Side-chain substitutions in a helical minibinder against a cytoplasmic protein

The surface covered by the binder combined an arginine-rich helix of the target, a cytoplasmic protein, with its N terminus and nearby segments bearing aromatic and basic residues. The 83-residue minibinder lay against it with its first and third helices.

Target sequence: MQTFLPYADFEKTAKCLDWRRLGNQRVEAMLIIKNLEGERDSWYHHPAVQMWRGYIDALKLYFNVISKEWEHRGFEHNLGYYDVDSEQMEFPPWLGDELFHKSHKSNLLRKDPDFYSQYGWDVPADLDYVWPIEQNR

Starting binder sequence: QKELTFNEIIDIEDEILDLANGAKKMTDEDFVRFQSLASEFPSEALIDAYELLRALAKSGKHSKSDPQLEAMIAFAKELIEQQ

The two are predicted to dock like this:
């Protein structure tokens, strides 16, 4: 499970993803939300779940933005939408960290260099995923 | 067996979703690759893969009865039940 964030802005992220990443992110974000809501006992160790712990409403917003872009591209969306209060929205402290977002751009370039080269990201395609949890011990 | 890192698990999960999310045909070789990948997962990752595949089947994929996706779901479920 992974929530791709080449940009801190969720709409900009959704608009830049290839169709496979965009479609998969709806599914992956929903499963992370389910794990954060206590639906699974062993899944809370997953690194992608840990980084959103305490910020479930921000992740629900991410899911809604990704899913809206999916439908805007003409694809069917059967997973619904979350009701979120954007006025009380609290965002994770790692959102906007340049090294974090650079590592996501790097991973996207590695997965589909022909598609992601169009954005002119000046990053190598072999960086490790940056995990904010290890820094936040 | 060799213990997988969480980055390795994420990359395998993403490959599984790409195999299942391809609206094109999945080959017999692709299904064998899925079986090999799923068999290497620890129990947590295998349950993750199973839930990802089930959620993908509901997500508005253009084919409602994709026999390859149903076969992948059934195989993952069988492996989980053996644990």
């Amino acid at each position: 499970m992974q929530t791709f964030l080449p940009y801190a802005d969720f709409e900009k992220t959704a608009k830049c993803l290839d169709w496979r990443r965009l479609g998969n992110q709806r599914v992956e974000a929903m499963l992370i939300i389910k794990n954060l809501e206590g639906e699974r006992d062993s899944w809370y160790h997953h690194p992608a779940v840990q980084m959103w712990r305490g910020y479930i409403d921000a992740l629900k917003l991410y899911f809604n933005v990704i899913s809206k872009e999916w439908e805007h591209r003409g694809f069917e969306h059967n997973l619904g939408y979350y009701d979120v209060d954007s006025e009380q929205m609290e965002f994770p402290p790692w959102l906007g960290d340049e090294l974090f977002h650079k590592s996501h751009k790097s991973n996207l370039l590695r997965k589909d260099p022909d598609f992601y080269s169009q954005y002119g990201w000046d990053v190598p395609a072999d960086l490790d995923y940056v995990w904010p949890i290890e820094q936040n011990r | 067996q060799k213990e997988l890192t969480f980055n390795e698990i994420i990359d395998i999960e993403d490959e599984i979703l790409d195999l299942a999310n391809g609206a094109k045909k999945m080959t017999d070789e692709d299904f064998v690759r899925f079986q090999s990948l799923a068999s290497e997962f620890p129990s947590e990752a295998l349950i993750d893969a199973y839930e990802l595949l089930r959620a993908l089947a509901k997500s508005g994929k253009h084919s409602k009865s994709d026999p390859q996706l149903e076969a992948m779901i059934a195989f993952a479920k069988e492996l989980i039940e053996q644990q």

All structures here were computed, and every verdict on binding came from a prediction about the interface, with nothing measured. Each candidate was made from the baseline, the best design so far, and compared with it. Substitutions were always in the binder, and their contact partners in the target.

The first candidate combined Asn7→Phe, Glu13→Phe and Lys58→Leu. Asn7 had hydrogen-bonded to target Trp131, Glu13 to the backbone of target Met1, and the backbone of Lys58 to target Asn78. It scored below the starting design. The model could not place it reliably, so its contacts were unknown, although phenylalanine cannot supply the side-chain hydrogen bonds it replaced.

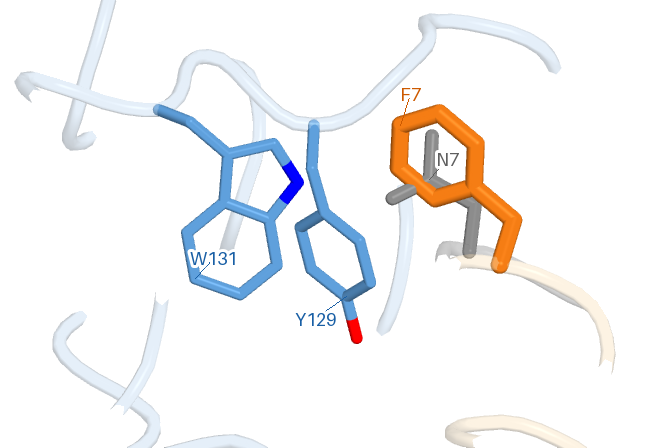
Asn7→Phe beside target Tyr129 and Trp131, with the old side chain gray, the new one orange and target residues blue. In every panel, a dashed line is a polar contact in that particular model; the text goes by what most predictions agree on, which may be fewer bonds.

Phe6→Tyr, Ile10→Val and Glu40→Gln came next. Phe6 had rested on target Pro47 and Ile10 on target Trp131, while Glu40 had no lasting partner. This candidate scored far above the start and became the baseline. Tyr6 reached target Trp43, His46, Pro47, Trp131, Gln135 and Arg137, Val10 met target Gln2, Tyr129 and Trp131, and Gln40 stayed unengaged. The smaller valine and more polar ring may have seated the first helix better in this aromatic patch, but no substitution was tested alone.

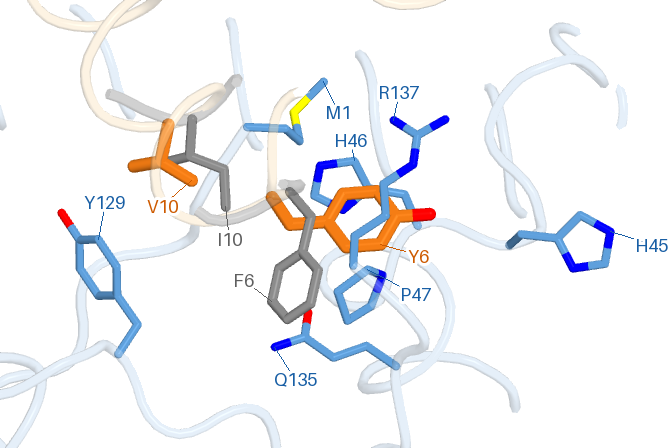
Phe6→Tyr and Ile10→Val among target His46, Pro47, Tyr129, Gln135 and Arg137.

Phe41→Leu and Lys61→Ala altered the binder's loops. Phe41 had made no consistent contact, whereas Lys61 had lain against target Trp19 and Trp70. By the model, the pair made binding more likely, and both were kept. Leu41 found no partner, Ala61 only grazed target Glu76, and binder Asp14 gained a salt bridge to target Arg21. Removing the long lysine possibly let the binder settle, though an indirect effect of Leu41 could not be excluded.

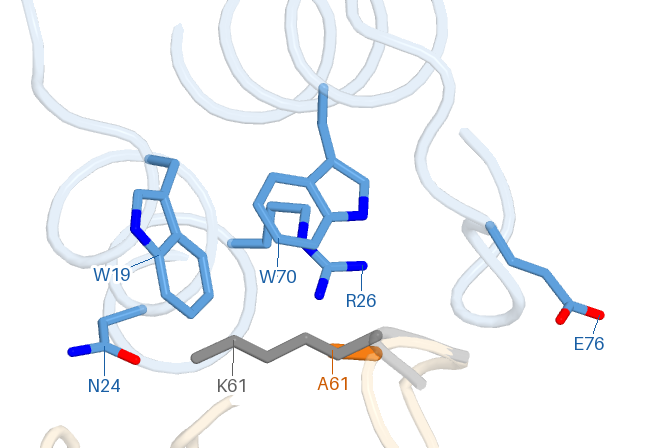
Lys61→Ala near target Trp19, Trp70 and Glu76.

Leu17→Asn changed a first-helix residue that had packed against target Asn24 and Glu28. The result scored below the baseline. Asn17 retained only the contact with Asn24, and binder Asp18 lost its hydrogen bond to that same target residue. A polar amide probably filled this space less well than leucine.

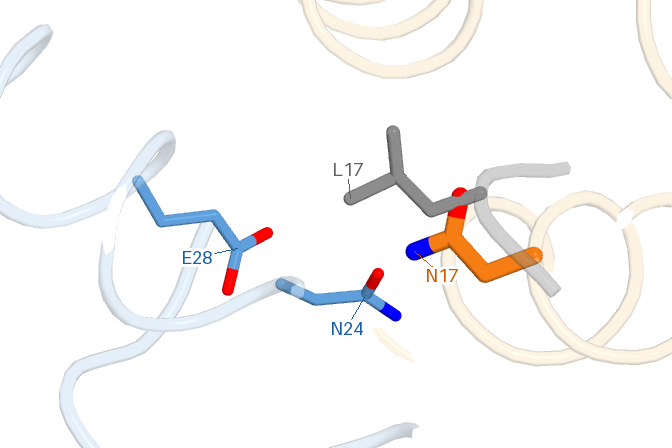
Leu17→Asn facing target Asn24 and Glu28.

Asp14→Ser, Leu17→Phe and Ile47→Pro were tried together. Asp14 had formed salt bridges with target Arg21 and Lys111, Leu17 had touched target Asn24 and Glu28, and Ile47 had no regular partner. The model rated this candidate far less likely to bind. Ser14 hydrogen-bonded to Lys111, Phe17 met only Glu28, and Pro47 brushed target Arg40. Lost charge pairing and a proline within the third helix were both plausible causes.

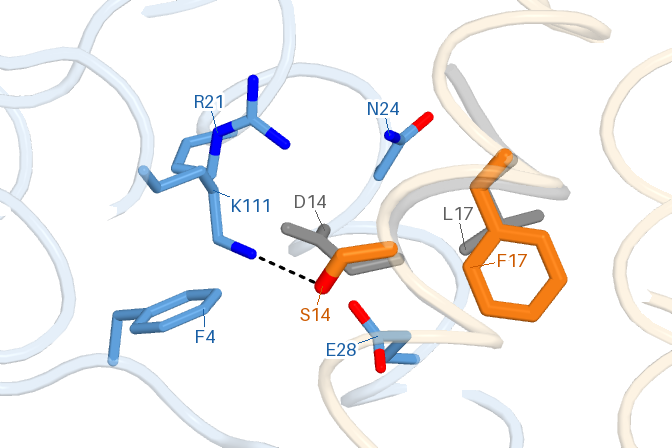
Asp14→Ser and Leu17→Phe with target Arg21, Asn24, Glu28 and Lys111.

Another candidate carried Tyr6→Phe, Leu17→Ile and Ile47→Gln. In the baseline, Tyr6 touched target His46, Pro47 and Trp131, Leu17 touched target Asn24 and Glu28, and Ile47 was unengaged. The candidate scored far below it. Phe6 kept only Pro47 and Ile17 only Asn24, while Gln47 skimmed target Ser42 and Trp43. Thinner packing along the first helix likely contributed, although the substitutions could not be judged separately.

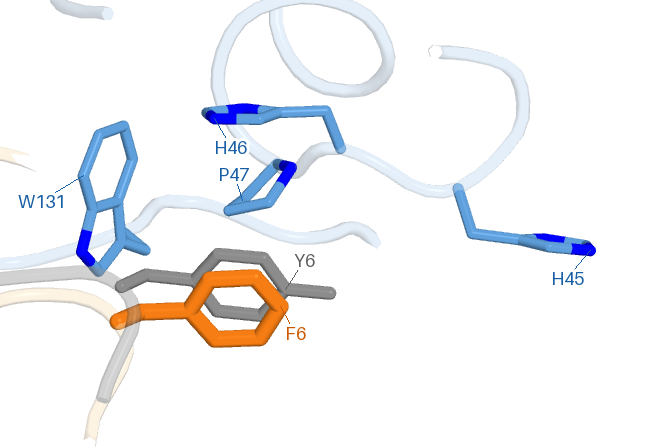
Tyr6→Phe beside target His45, His46, Pro47 and Trp131.

Asp48→Glu and Leu56→Ala lay in the third helix, where Asp48 had a salt bridge to target Arg40 and Leu56 lightly touched target Asn24 and Val27. Binding was predicted to be less likely. Glu48 lay against target Met1 and Trp43 without the bridge, and Ala56 just reached Val27. The longer acid may have been poorly placed for Arg40, or the leucine's bulk may have been missed.

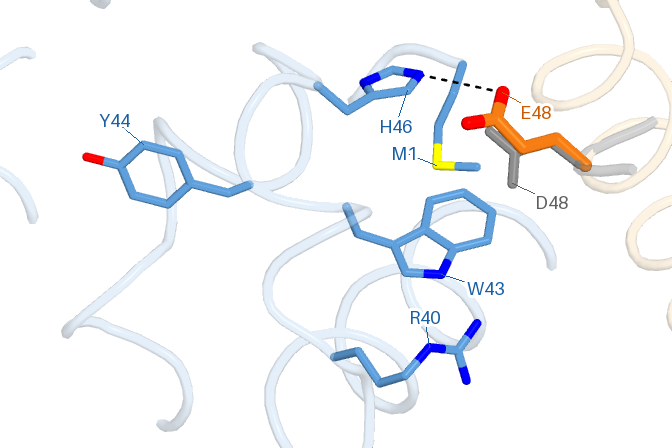
Asp48→Glu among target Met1, Arg40, Trp43 and Tyr44.

Ala45→Trp and Ala61→Gln enlarged two small residues, the former without a stable contact and the latter at the edge of target Glu76. This pair scored below the baseline. Trp45 packed against target His46 and Gln61 against target Gly23 and Trp70, but binder Leu52 came off target Val27. The added bulk may have made its contacts at the expense of the existing fit.

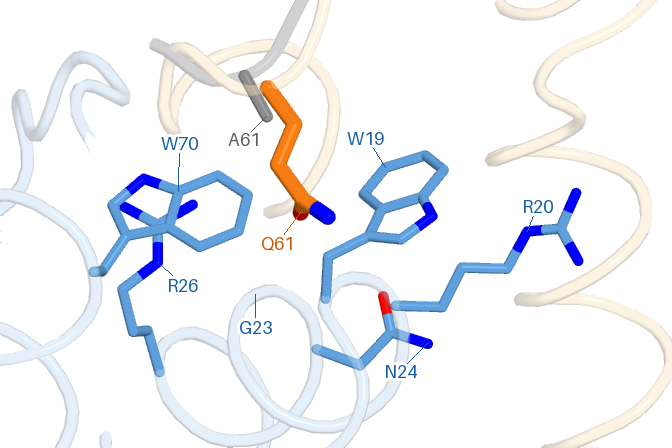
Ala61→Gln near target Trp19, Gly23 and Trp70.

Asp18→Lys reversed the charge of a residue that had formed a salt bridge with target Arg21, packed against Arg20 and hydrogen-bonded to Asn24. By the model, the candidate was much less likely to bind. Lys18 lost those interactions and scarcely reached target Lys111. The target's arginines presumably repelled a positive side chain where they had attracted an acid.

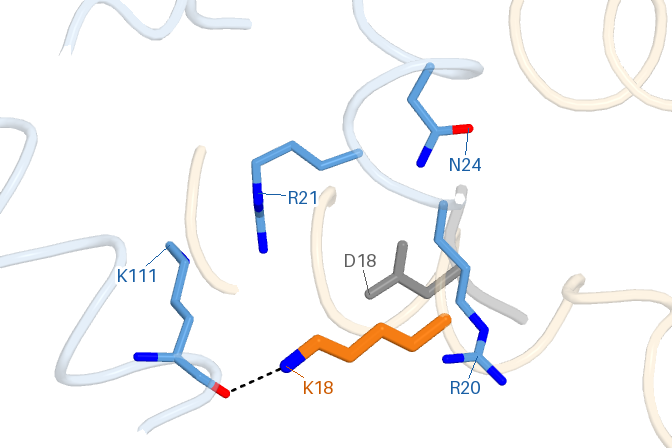
Asp18→Lys with target Arg20, Arg21, Asn24 and Lys111.

Lys58→Trp replaced a third-helix residue in faint contact with target Asn78 and Leu79. It scored about level with the baseline and was not kept. Trp58 merely brushed Asn78, suggesting that the large ring found little to pack against.

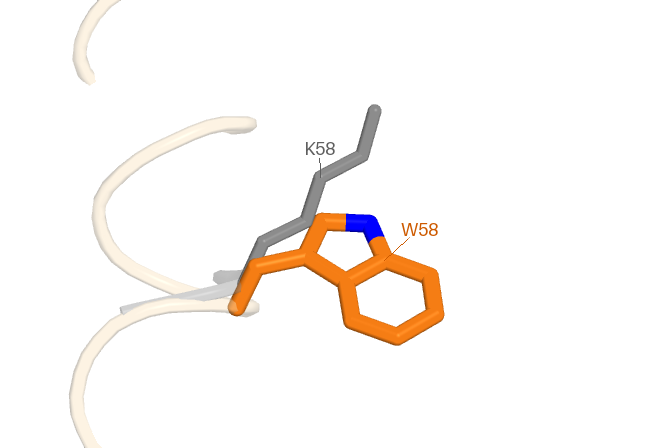
Lys58→Trp, with no target residue near enough to draw.

Asp11→Leu replaced the first-helix acid paired with target Arg110 and Lys111. The model judged binding less likely. Leu11 made no lasting contact, and nearby binder Asn7 lost its hold on target Tyr129 and Trp131. The salt bridges probably helped to position this whole stretch of helix.

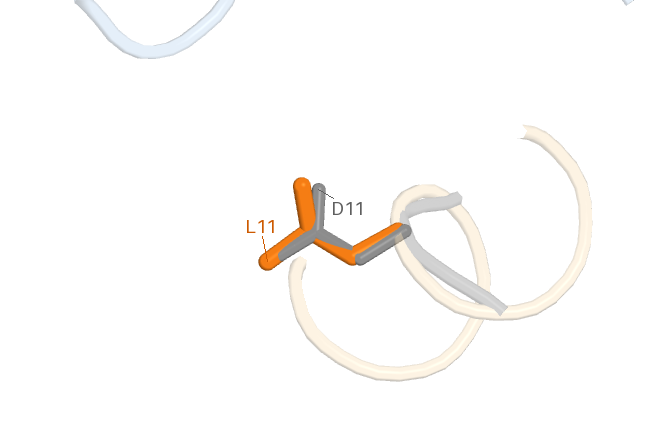
Asp11→Leu, with the old binder overlaid on the new pose and no target residue close enough to draw.

Tyr6→Asn, Leu17→Ile and Ala55→Thr spanned both contacting helices. Tyr6 had covered target His46, Pro47 and Trp131, Leu17 had met target Asn24 and Glu28, and Ala55 had sat on target Val27. The combination scored far below the baseline. Asn6 held only Pro47 and Ile17 only Asn24, while Thr55 stayed on Val27. Losing the ring and reshaping residue 17 were likely costs, in unknown proportions.

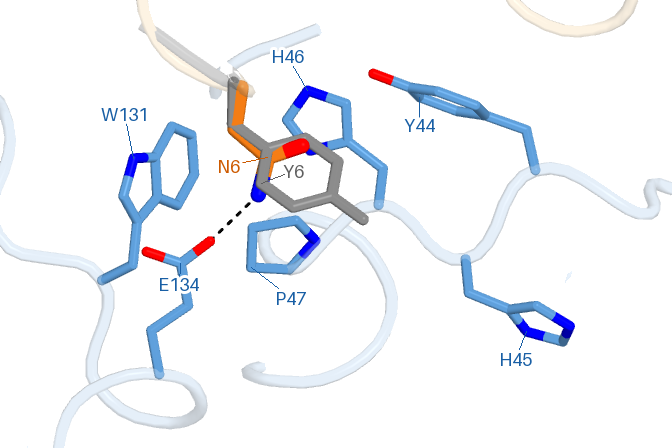
Tyr6→Asn beside target His46, Pro47 and Trp131.

Glu44→Met changed a third-helix residue that had only grazed target Trp43. The candidate was about as likely to bind, by the model, and the baseline stood. Met44 packed against target Ser42 and Trp43, and the contacts did not explain why this brought no gain.

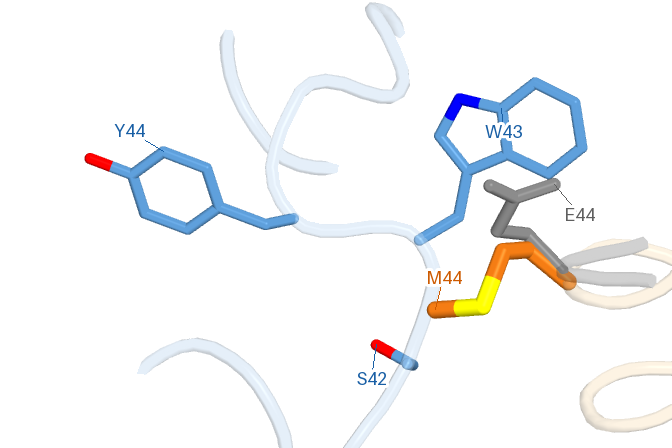
Glu44→Met next to target Ser42, Trp43 and Tyr44.

Ile9→Tyr, Val10→Thr and Asp14→Ser all fell in the first helix. Ile9 had lacked a steady partner, Val10 had touched target Gln2, Tyr129 and Trp131, and Asp14 had bridged target Arg21 and Lys111. Predicted binding became far less likely. Tyr9 skimmed target Tyr44 and His46, Thr10 hydrogen-bonded to His46 but packed only against Tyr129, and Ser14 hydrogen-bonded to Lys111. Binder Tyr6 also left target Trp131. The new hydrogen bonds apparently could not replace the lost packing and charge pairing.

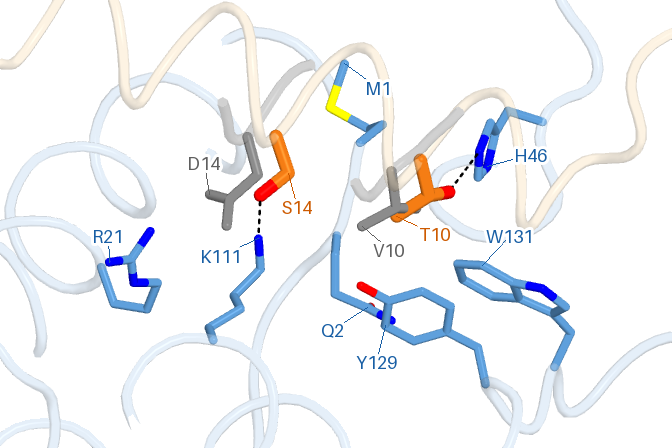
Val10→Thr and Asp14→Ser with target Arg21, His46, Lys111, Tyr129 and Trp131.

Ser59→Asn altered the end of the third helix. The serine had bonded to target Arg26 through both side chain and backbone, shared a backbone hydrogen bond with target Asn78 and touched Leu79. This candidate scored below the baseline. Asn59 was left with side-chain bonding to Arg26, so the larger residue probably held the backbone away from the target.

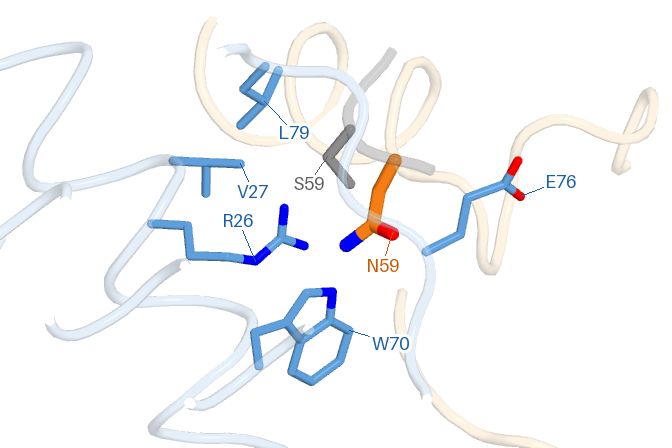
Ser59→Asn near target Arg26, Val27 and Leu79.

Asp48→Asn and Lys58→Tyr replaced the acid paired with target Arg40 and the lysine bordering target Asn78 and Leu79. The candidate scored much like the baseline and was set aside. Asn48 hydrogen-bonded to Arg40 and packed against target Tyr44, while Tyr58 remained peripheral. A neutral hydrogen bond seemed able to stand in for this salt bridge.

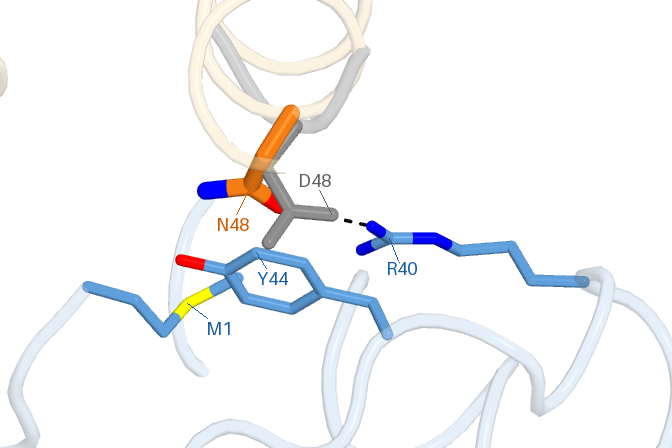
Asp48→Asn with target Met1, Arg40 and Tyr44.

Ala23→Asn changed the loop after the first helix, where alanine had lightly touched target Trp19 and Arg20. The modelled likelihood of binding hardly moved, and alanine was retained. Asn23 rested on Trp19, a contact that was perhaps too marginal to matter.

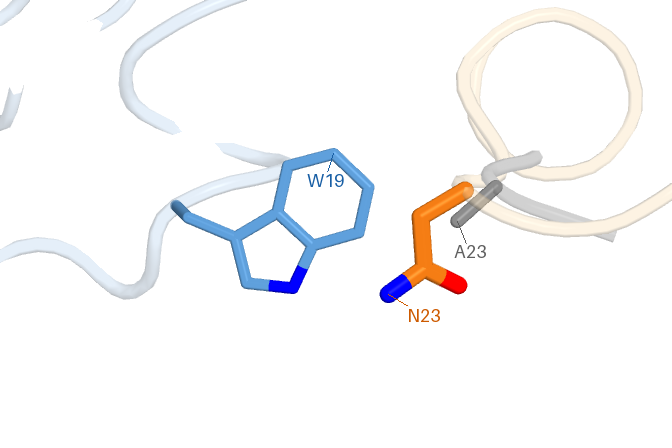
Ala23→Asn beside target Trp19.

Gly22→Glu added a side chain at the end of the first helix, where glycine had made no regular contact. It scored above the baseline and was carried forward. Glu22 formed a salt bridge with target Arg20. That pairing probably outweighed the loss of the contacts from binder Leu17 to target Glu28 and from binder Asp18 to target Asn24.

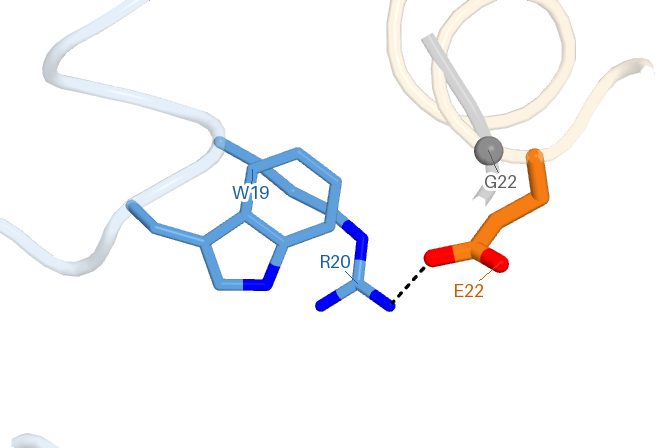
Gly22→Glu near target Trp19 and Arg20.

Ala55→Leu enlarged a third-helix residue that had touched only target Val27. By the model, this candidate was more likely to bind, and it became the baseline. Leu55 spread across target Val27, Met30 and Leu31, while binder Asp48 gained a hydrogen bond to target Tyr44. Leucine likely covered a hydrophobic patch that alanine was too short to fill.

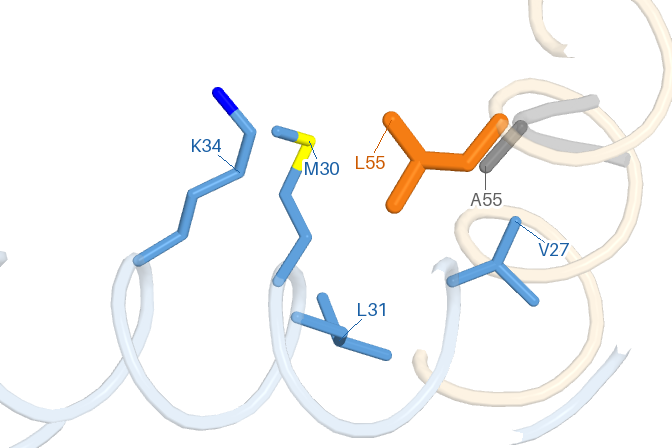
Ala55→Leu against target Val27, Met30, Leu31 and Lys34.

That candidate was the best overall, scoring far above the start with a confidently predicted interface. It carried Phe6→Tyr, Ile10→Val, Gly22→Glu, Glu40→Gln, Phe41→Leu, Ala55→Leu and Lys61→Ala.

Final binder sequence: QKELTYNEIVDIEDEILDLANEAKKMTDEDFVRFQSLASQLPSEALIDAYELLRLLAKSGAHSKSDPQLEAMIAFAKELIEQQ

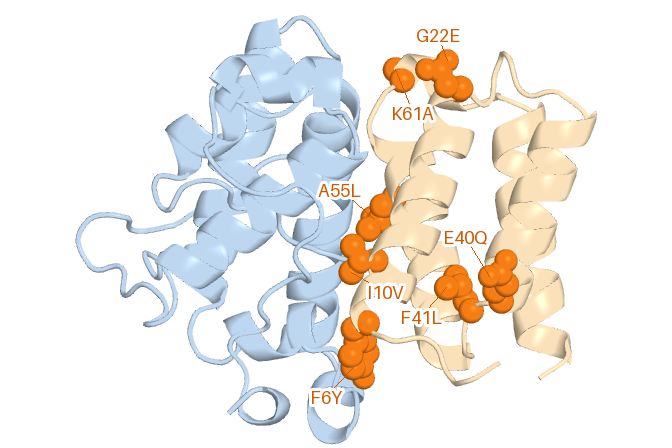
The final complex, with the target pale blue, the binder pale orange and side chains that differ from the start as orange spheres.

The predictions favored an acidic face on the binder's first helix, with Asp11, Asp14, Asp18 and Glu22 meeting the target's Arg20, Arg21, Arg110 and Lys111. They also favored leucine at binder positions 17 and 55 for packing, and a small serine at 59 beside target Arg26. Binder Tyr6 and Val10 near target Trp131, and Ala61 in the loop, were preferred too, though only tested in combinations. Position 48 accepted aspartate or asparagine opposite target Arg40, while the substitutions at 23, 44 and 58 that could be assessed offered little. By the model, the things to avoid were removing or reversing those first-helix charges, replacing Leu17 and enlarging Ser59, and probably also shrinking Tyr6 or putting proline in the third helix.